The starting design is a 63-residue minibinder that rests two helices against a DNA base-flipping protein from Enterobacterales.

Target sequence: MSPSENRHSNQDEHQKPDYTTEQNTPPVADSFRQRVFHVVAAIPYGQVATYGDIAQLIGSPRAARQVGGVLKRLPEGSALPWHRVINRHGEISLTGNDYFRQKKALVAEGICVDAAGRINLQQYRWQYS

Starting binder sequence: MSIEEKIEKVKKYLVFLIVRFAKGEGDRKEDEERYNKADKLDIFLYEEDEKEKARKGLLKANQ

Predicted complex (target, then binder):
């Protein structure tokens, strides 16, 4: 429909000629985000993990901020239990309405959240094995 | 085994594969195929669970 002279952008999603090492690996752009989703989805009800815990399990131990970025971009109404992910200090790091949404969801699972938004990691931290 | 239990098993298996990828263990090509199959199964089980919940909701009177 668009009258376009340059069609290069329409071909970005197709195969490029194979001059390089890896063309048959999993979609690279998808693997970090998808791995975050699967690990977060596996956090048991009533337990929590830190952003760093998720990053370590997916093989990117220094990517805790990137994990946070993936979770912040979740669509509204996502079934993913993002509320079970907290910072390394055992705190809800979100502010405003998002803080109260996360606190409410955690309390609904029987997780104690104190007045400062802190959760006892020794008690509630998911021990993946 | 209930649909919920099957979903839980598949979730655990996906995390196992992810951790194995992270460690550089196993056969990467075989594990990629296992991952893709498990991911599709996870989606299938989620959809079946949603269908079951909807069917049960239609059988129950509104509360």
């Amino acid at each position: 429909m668009s009258p376009s002279e340059n069609r290069h952008s329409n071909q970005d999603e197709h195969q490029k000629p194979d001059y390089t090492t890896e063309q048959n690996t999993p979609p690279v752009a998808d693997s970090f985000r998808q791995r975050v989703f699967h690990v977060v989805a596996a956090i048991p009800y009533g337990q929590v993990a830190t952003y760093g815990d998720i990053a370590q399990l997916i093989g990117s131990p220094r990517a805790a901020r990137q994990v946070g970025g993936v979770l912040k971009r979740l669509p509204e109404g996502s079934a993913l239990p993002w509320h079970r992910v907290i910072n390394r200090h055992g705190e809800i790091s979100l502010t405003g309405n998002d803080y109260f949404r996360q606190k409410k969801a955690l309390v609904a699972e029987g997780i104690c959240v104190d007045a400062a938004g802190r959760i006892n990691l020794q008690q509630y931290r998911w021990q993946y094995s | 085994m209930s649909i919920e239990e099957k979903i839980e098993k598949v979730k655990k298996y996906l995390v196992f594969l992810i951790v194995r990828f992270a460690k550089g263990e196993g056969d990467r090509k075989e594990d990629e195929e296992r991952y893709n199959k498990a991911d599709k199964l996870d989606i299938f089980l989620y959809e079946e669970d949603e269908k079951e919940k909807a069917r049960k909701g239609l059988l129950k009177a509104n509360q």

On binder helix 1, Lys11 lies against target Ala41 and hydrogen-bonds to its backbone. Leu14, Val15, Ile18 and Val19 form a nonpolar strip across target Arg35, His38, Val39, Leu57, Ile58 and Tyr128. From helix 2, Tyr35 leans on target Gln34 and His38, and Asp39 hydrogen-bonds to both. All structures and changes in binding described here are computed, not measured. Each variant is built on and compared with the baseline, the best design so far.

## Variant 1: V19L/D39H

Binder Val19 touches target Leu57 and Tyr128, while Asp39 hydrogen-bonds to target Gln34 and His38. Swapping both is predicted to diminish binding greatly. No reliable pose emerges. The larger side chains may fit poorly together, but neither can be blamed alone.

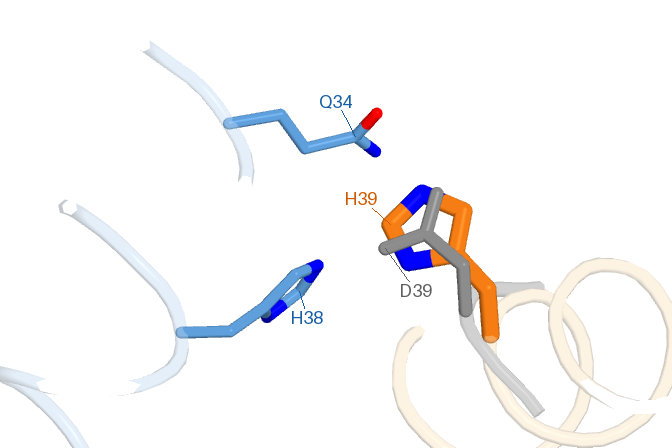
D39H laid onto the baseline pose, with the old side chain gray, the new one orange, and target Gln34 and His38 blue. Throughout, dashed lines are the polar contacts of just the one model drawn; the text follows the consensus of the predictions, so the two can differ.

## Variant 2: F16L/I18P

On binder helix 1, Phe16 grazes target Tyr128, and Ile18 sits among target Arg35, His38, Val39 and Ile58. Predicted affinity falls steeply, and the binder cannot be placed with confidence. Proline lacks a backbone NH, so it probably distorts the helix besides removing a central nonpolar side chain.

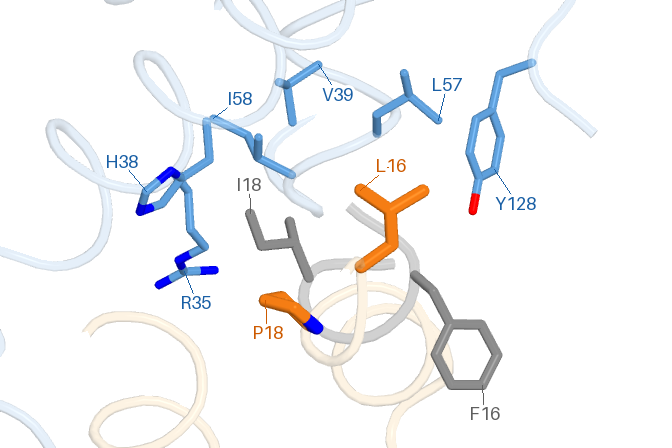
F16L/I18P laid onto the baseline pose near target Arg35, His38, Val39, Ile58 and Tyr128.

## Variant 3: D42H/I43Y

On binder helix 2, Asp42 only brushes target His38, and Ile43 has no lasting target contact. The pair is predicted to boost binding and enters the baseline. His42 meets target His38 just as lightly, and Tyr43 finds no steady partner, so the contacts do not explain the gain.

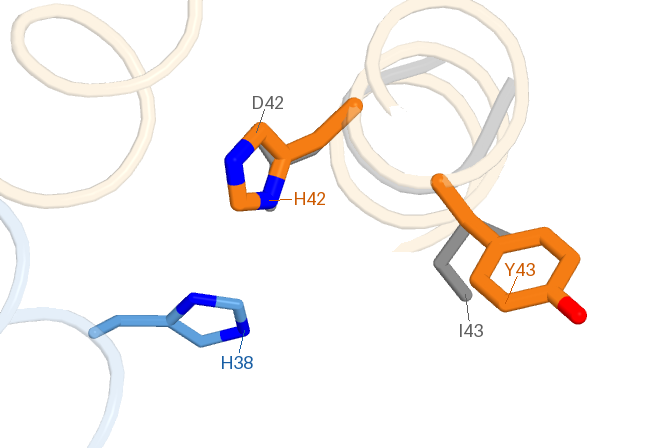
D42H/I43Y with target His38.

## Variant 4: I18P/F21V/E32Y

Binder Ile18 nestles against target Arg35, His38, Val39 and Ile58, whereas Phe21 and Glu32 make no consistent contact. Predicted binding is far weaker, with no dependable pose. Proline within helix 1 is again the likeliest cause, although it is not tested alone.

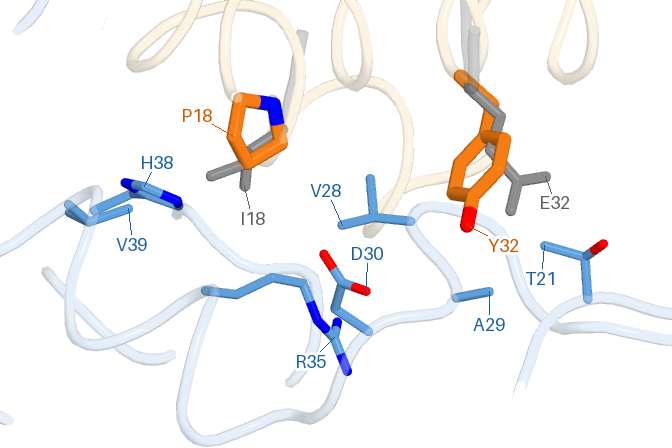
I18P/E32Y laid onto the baseline pose, with target residues including Val28, Arg35, His38 and Val39.

## Variant 5: V15S/E32R

Binder Val15 lies against target Val39 and Tyr128, while Glu32 on helix 2 has no regular partner. Predicted affinity decreases sharply, and the pose is uncertain. Small, polar serine probably covers this hydrophobic patch poorly, though the charge reversal may contribute.

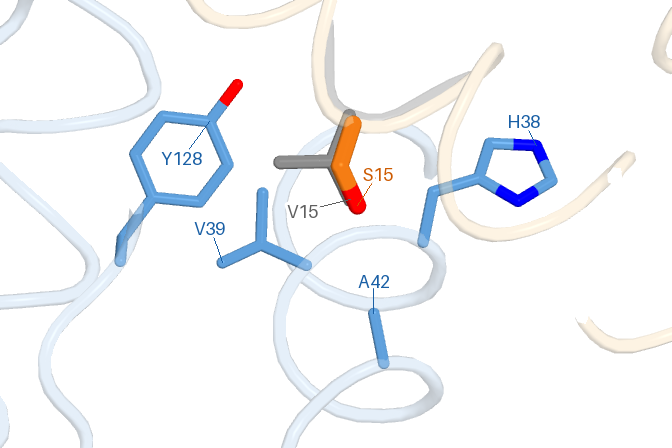
V15S laid onto the baseline pose beside target His38, Val39, Ala42 and Tyr128.

## Variant 6: L14H/I18W/D39Y

Binder Leu14, Ile18 and Asp39 all meet target His38, the first two by packing and the third by a hydrogen bond. The combination is predicted to be very harmful. No convincing complex forms, perhaps because three rings crowd a site that suits smaller side chains.

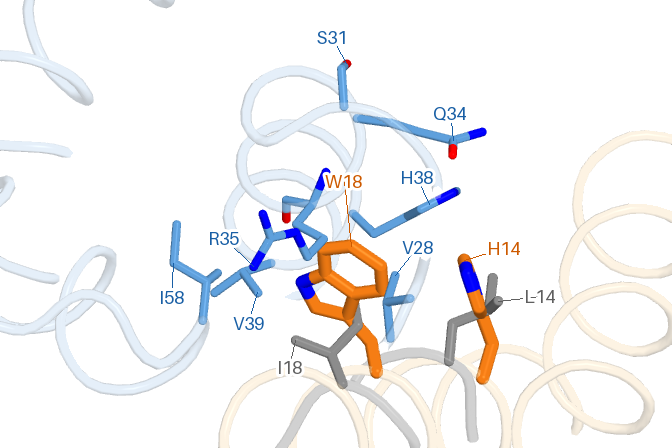
L14H/I18W laid onto the baseline pose near target Gln34, Arg35, His38, Val39 and Ile58.

## Variant 7: R28P/H42L/E50Y

Of these binder helix 2 residues, His42 skims target His38, while Arg28 and Glu50 have no steady contact. Predicted affinity rises, and all three swaps are carried forward. The pose shifts, but Leu42 still only skims His38, and Pro28 and Tyr50 gain no partners, leaving the improvement unexplained. Proline may be tolerated here because it sits near the start of the helix, where its missing NH matters less.

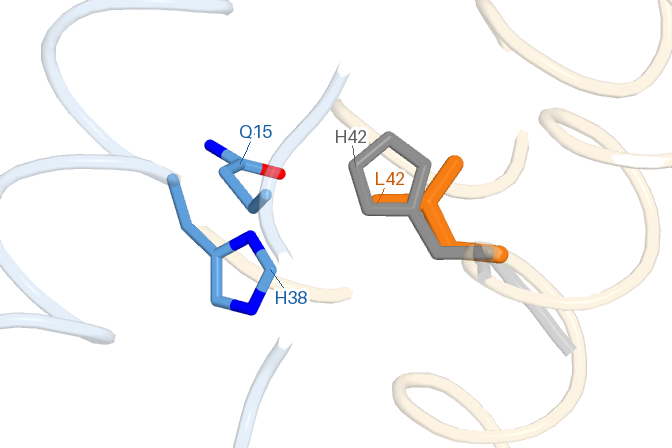
H42L with target Gln15 and His38, the previous binder laid onto the new pose.

## Variant 8: D39F/Y46E

In this baseline, binder Asp39 hydrogen-bonds only to target His38, and Tyr46, farther along helix 2, has no persistent contact. The swaps are predicted to diminish binding severely. Phe39 presses against target Gln34 and His38, but the pose moves and binder Ile18 loses its contact with His38. The ring's packing apparently does not repay the lost hydrogen bond, though Y46E may share the cost.

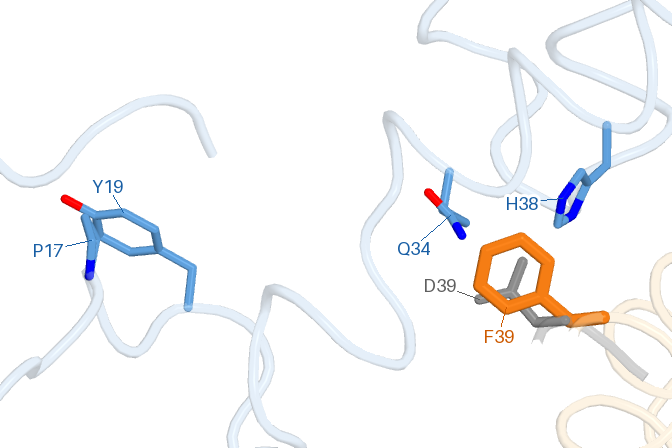
D39F with target Pro17, Tyr19, Gln34 and His38.

## Variant 9: K11E/Y46L/Q63M

Binder Lys11 rests on target Ala41, Tyr46 has no stable partner, and the terminal Gln63 grazes target Glu76 and Gly77. Predicted binding is much weaker. The binder adopts a different pose, in which Glu11 contacts target Phe37 and forms a salt bridge with Arg33. Leu46 meets target Asp30, and Met63 makes no lasting contact. The reversed charge may help draw the binder into a less favorable arrangement.

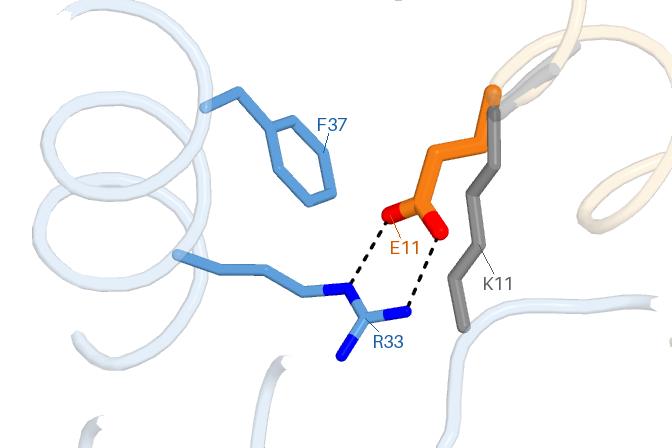
K11E with target Arg33 and Phe37, the previous binder laid onto the new pose.

## Variant 10: D39L/N62F

Binder Asp39 supplies a hydrogen bond to target His38, and Asn62 in the tail lightly touches target Gly77, Ser78 and Ala79. Predicted affinity falls a long way. In the shifted pose, Leu39 scarcely reaches His38 and Phe62 has no steady partner, although binder Phe21 and Tyr35 now meet target Val28. Leucine's side chain cannot hydrogen-bond, which plausibly accounts for part of the loss.

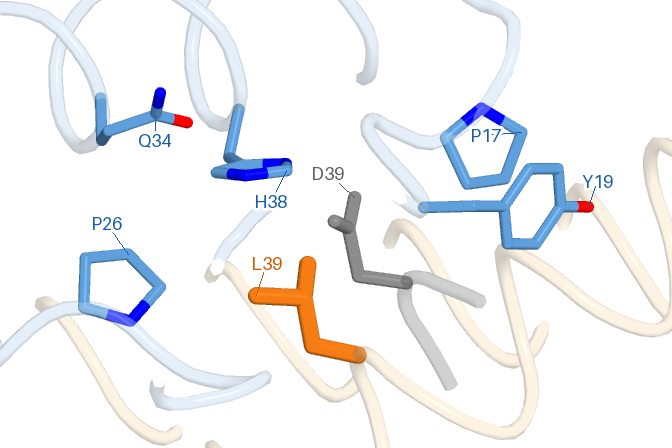
D39L with target Pro17, Tyr19, Pro26, Gln34 and His38.

## Variant 11: L14Y/A22L

On binder helix 1, Leu14 leans on target His38, and Ala22 just reaches target Leu57, Ile58 and Gly59. This pair is predicted to be highly harmful, and no trustworthy pose results. Both swaps add bulk facing the target, which could stop the helix from seating.

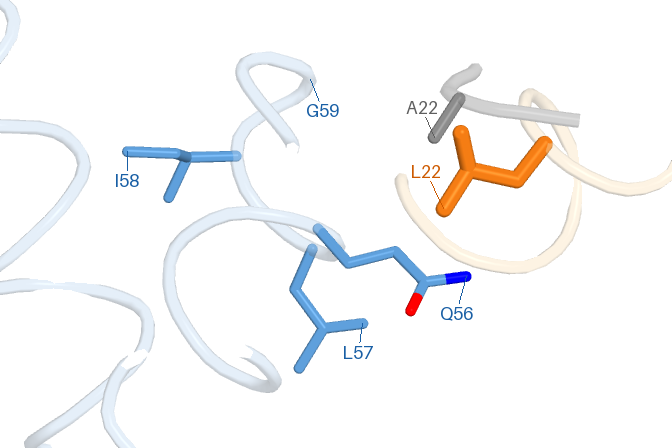
A22L with target Gln56, Leu57, Ile58 and Gly59.

## Variant 12: V19K/D39H/Y50R

Binder Val19 contacts target Leu57 and Tyr128, Asp39 bonds to target His38, and Tyr50 has no regular contact. The set is predicted to be harmless, with binding about unchanged, so the baseline stays.

Lys19 keeps the Leu57 contact and hydrogen-bonds to the backbone of target Ser129. His39 lies against target Gln34 and His38 and preserves the hydrogen bond to the latter. These contacts may offset losses in the shifted pose, where binder Val15 leaves target Val39 and binder Ile18 leaves target His38. Histidine can therefore be accommodated, suggesting that variant 1 suffers from V19L or from its different sequence context.

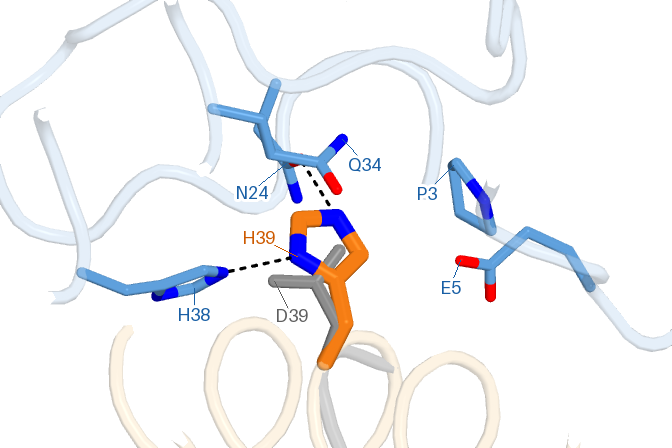
D39H with target residues including Gln34 and His38, the previous binder laid onto the new pose.

## Variant 13: F21I/D31N

Neither Phe21 on binder helix 1 nor Asp31 on helix 2 touches the target consistently. Predicted affinity increases, making this the new baseline. Ile21 and Asn31 likewise lack steady contacts, but the pose adjusts and binder Tyr50 settles against target Lys16. The benefit may thus be indirect, and it cannot be assigned to either swap.

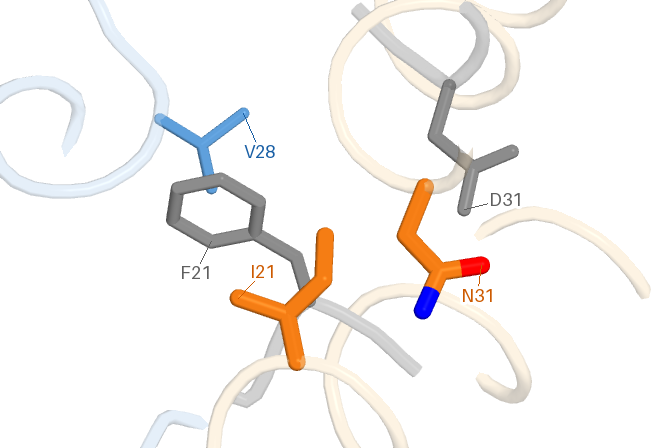
F21I/D31N with target Val28.

## Variant 14: K11T/V19K/I21K

Along binder helix 1, Lys11 meets target Ala41, Val19 meets target Leu57 and Tyr128, and Ile21 has no lasting partner. Predicted affinity decreases greatly. Thr11 touches target Ala41 and Ala42, and Lys19 again reaches target Leu57 and the Ser129 backbone, but Lys21 lands near target Arg35. As the pose moves, binder Ile18 and Tyr50 lose target His38 and Lys16, respectively. Since V19K is tolerated in variant 12, repulsion between Lys21 and Arg35 is a plausible cause, though K11T may also matter.

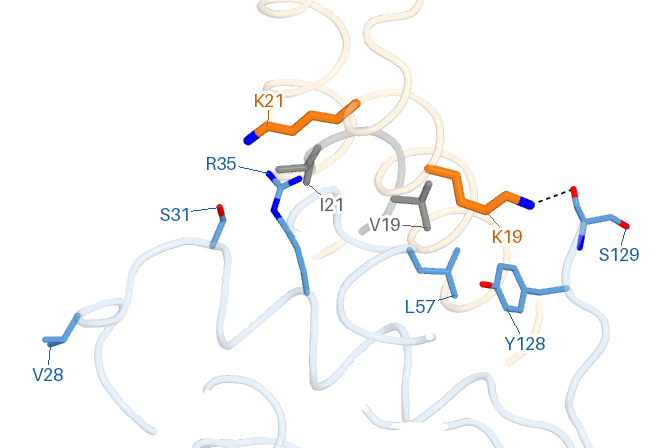
V19K/I21K with target residues including Arg35, Leu57, Tyr128 and Ser129.

## Variant 15: K11W/D39Y

Binder Lys11 sits against target Ala41, and Asp39 hydrogen-bonds to target His38. With both replaced by aromatics, predicted binding is far weaker. The binder has no reliable placement, possibly because the large rings cannot reproduce the original packing and hydrogen-bond geometry.

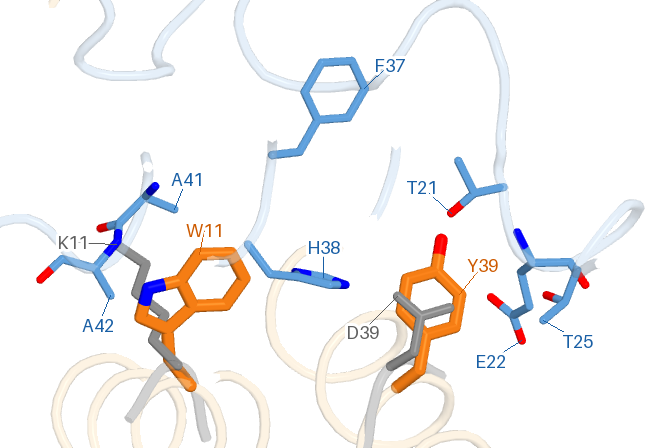
K11W/D39Y laid onto the baseline pose near target Phe37, His38, Ala41 and Ala42.

## Variant 16: L14Q/Y35F

Binder Leu14 and Tyr35 both rest on target His38, and in this baseline Tyr35 also hydrogen-bonds to target Gln34. These swaps are predicted to diminish binding sharply, leaving the pose unresolved. Glutamine makes a nonpolar contact polar, and phenylalanine lacks tyrosine's hydroxyl, so either could be responsible.

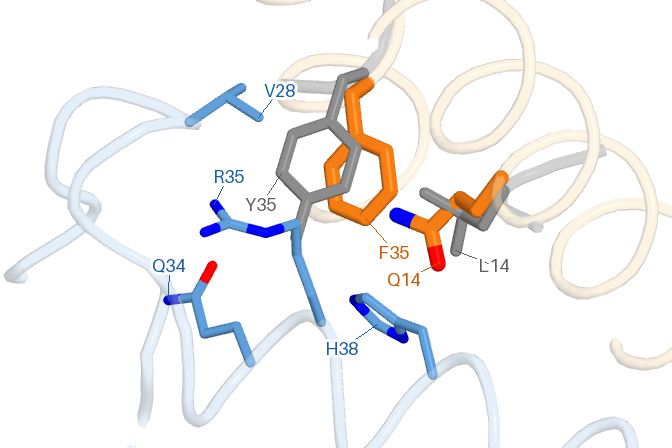
L14Q/Y35F laid onto the baseline pose with target Val28, Gln34, Arg35 and His38.

## The final design and what the predictions favor

The best design is variant 13, which carries F21I/R28P/D31N/D42L/I43Y/E50Y relative to the start. Its predicted binding is far stronger than the starting design's, and its interface is modelled with confidence.

Final binder sequence: MSIEEKIEKVKKYLVFLIVRIAKGEGDPKENEERYNKADKLLYFLYEEDYKEKARKGLLKANQ

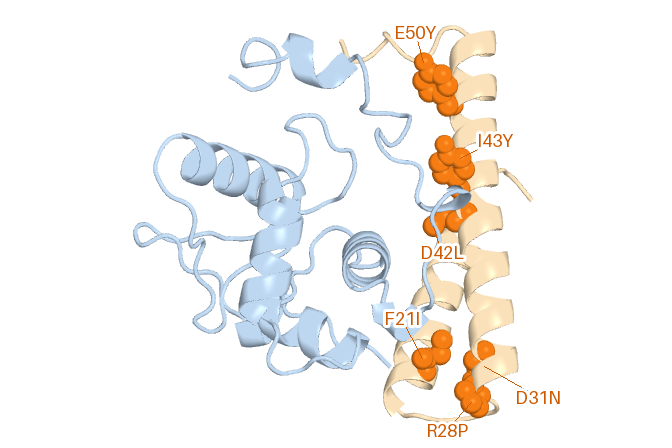
The final complex, with the target pale blue, the binder pale orange, and side chains that differ from the start as orange spheres.

The predictions favor moderately sized nonpolar side chains along binder helix 1. Leu14 covers target His38, Val15 covers target Val39 and Tyr128, and Ile18 spans target Arg35, His38, Val39 and Ile58. At the ends of this strip, Lys11 rests on target Ala41 and Val19 on target Leu57 and Tyr128, although lysine at position 19 is tolerated in one combination.

On binder helix 2, they favor hydrogen-bonding partners: Tyr35 for target Gln34, and Asp39 for target His38, with histidine an acceptable substitute in one context. Binder Tyr50 adds aromatic packing against target Gln15 and Lys16. Every predicted gain comes from swaps at positions with little or no target contact at the time, leaving the central residues in place.

Because the swaps come in groups, the cautions are inferences. The predictions argue against proline at binder position 18, added bulk at 14, 18 or 22, and polar side chains at 14 or 15. They also disfavor replacing Lys11, placing positive charge near target Arg35, and giving up the hydrogen bonds to target Gln34 and His38.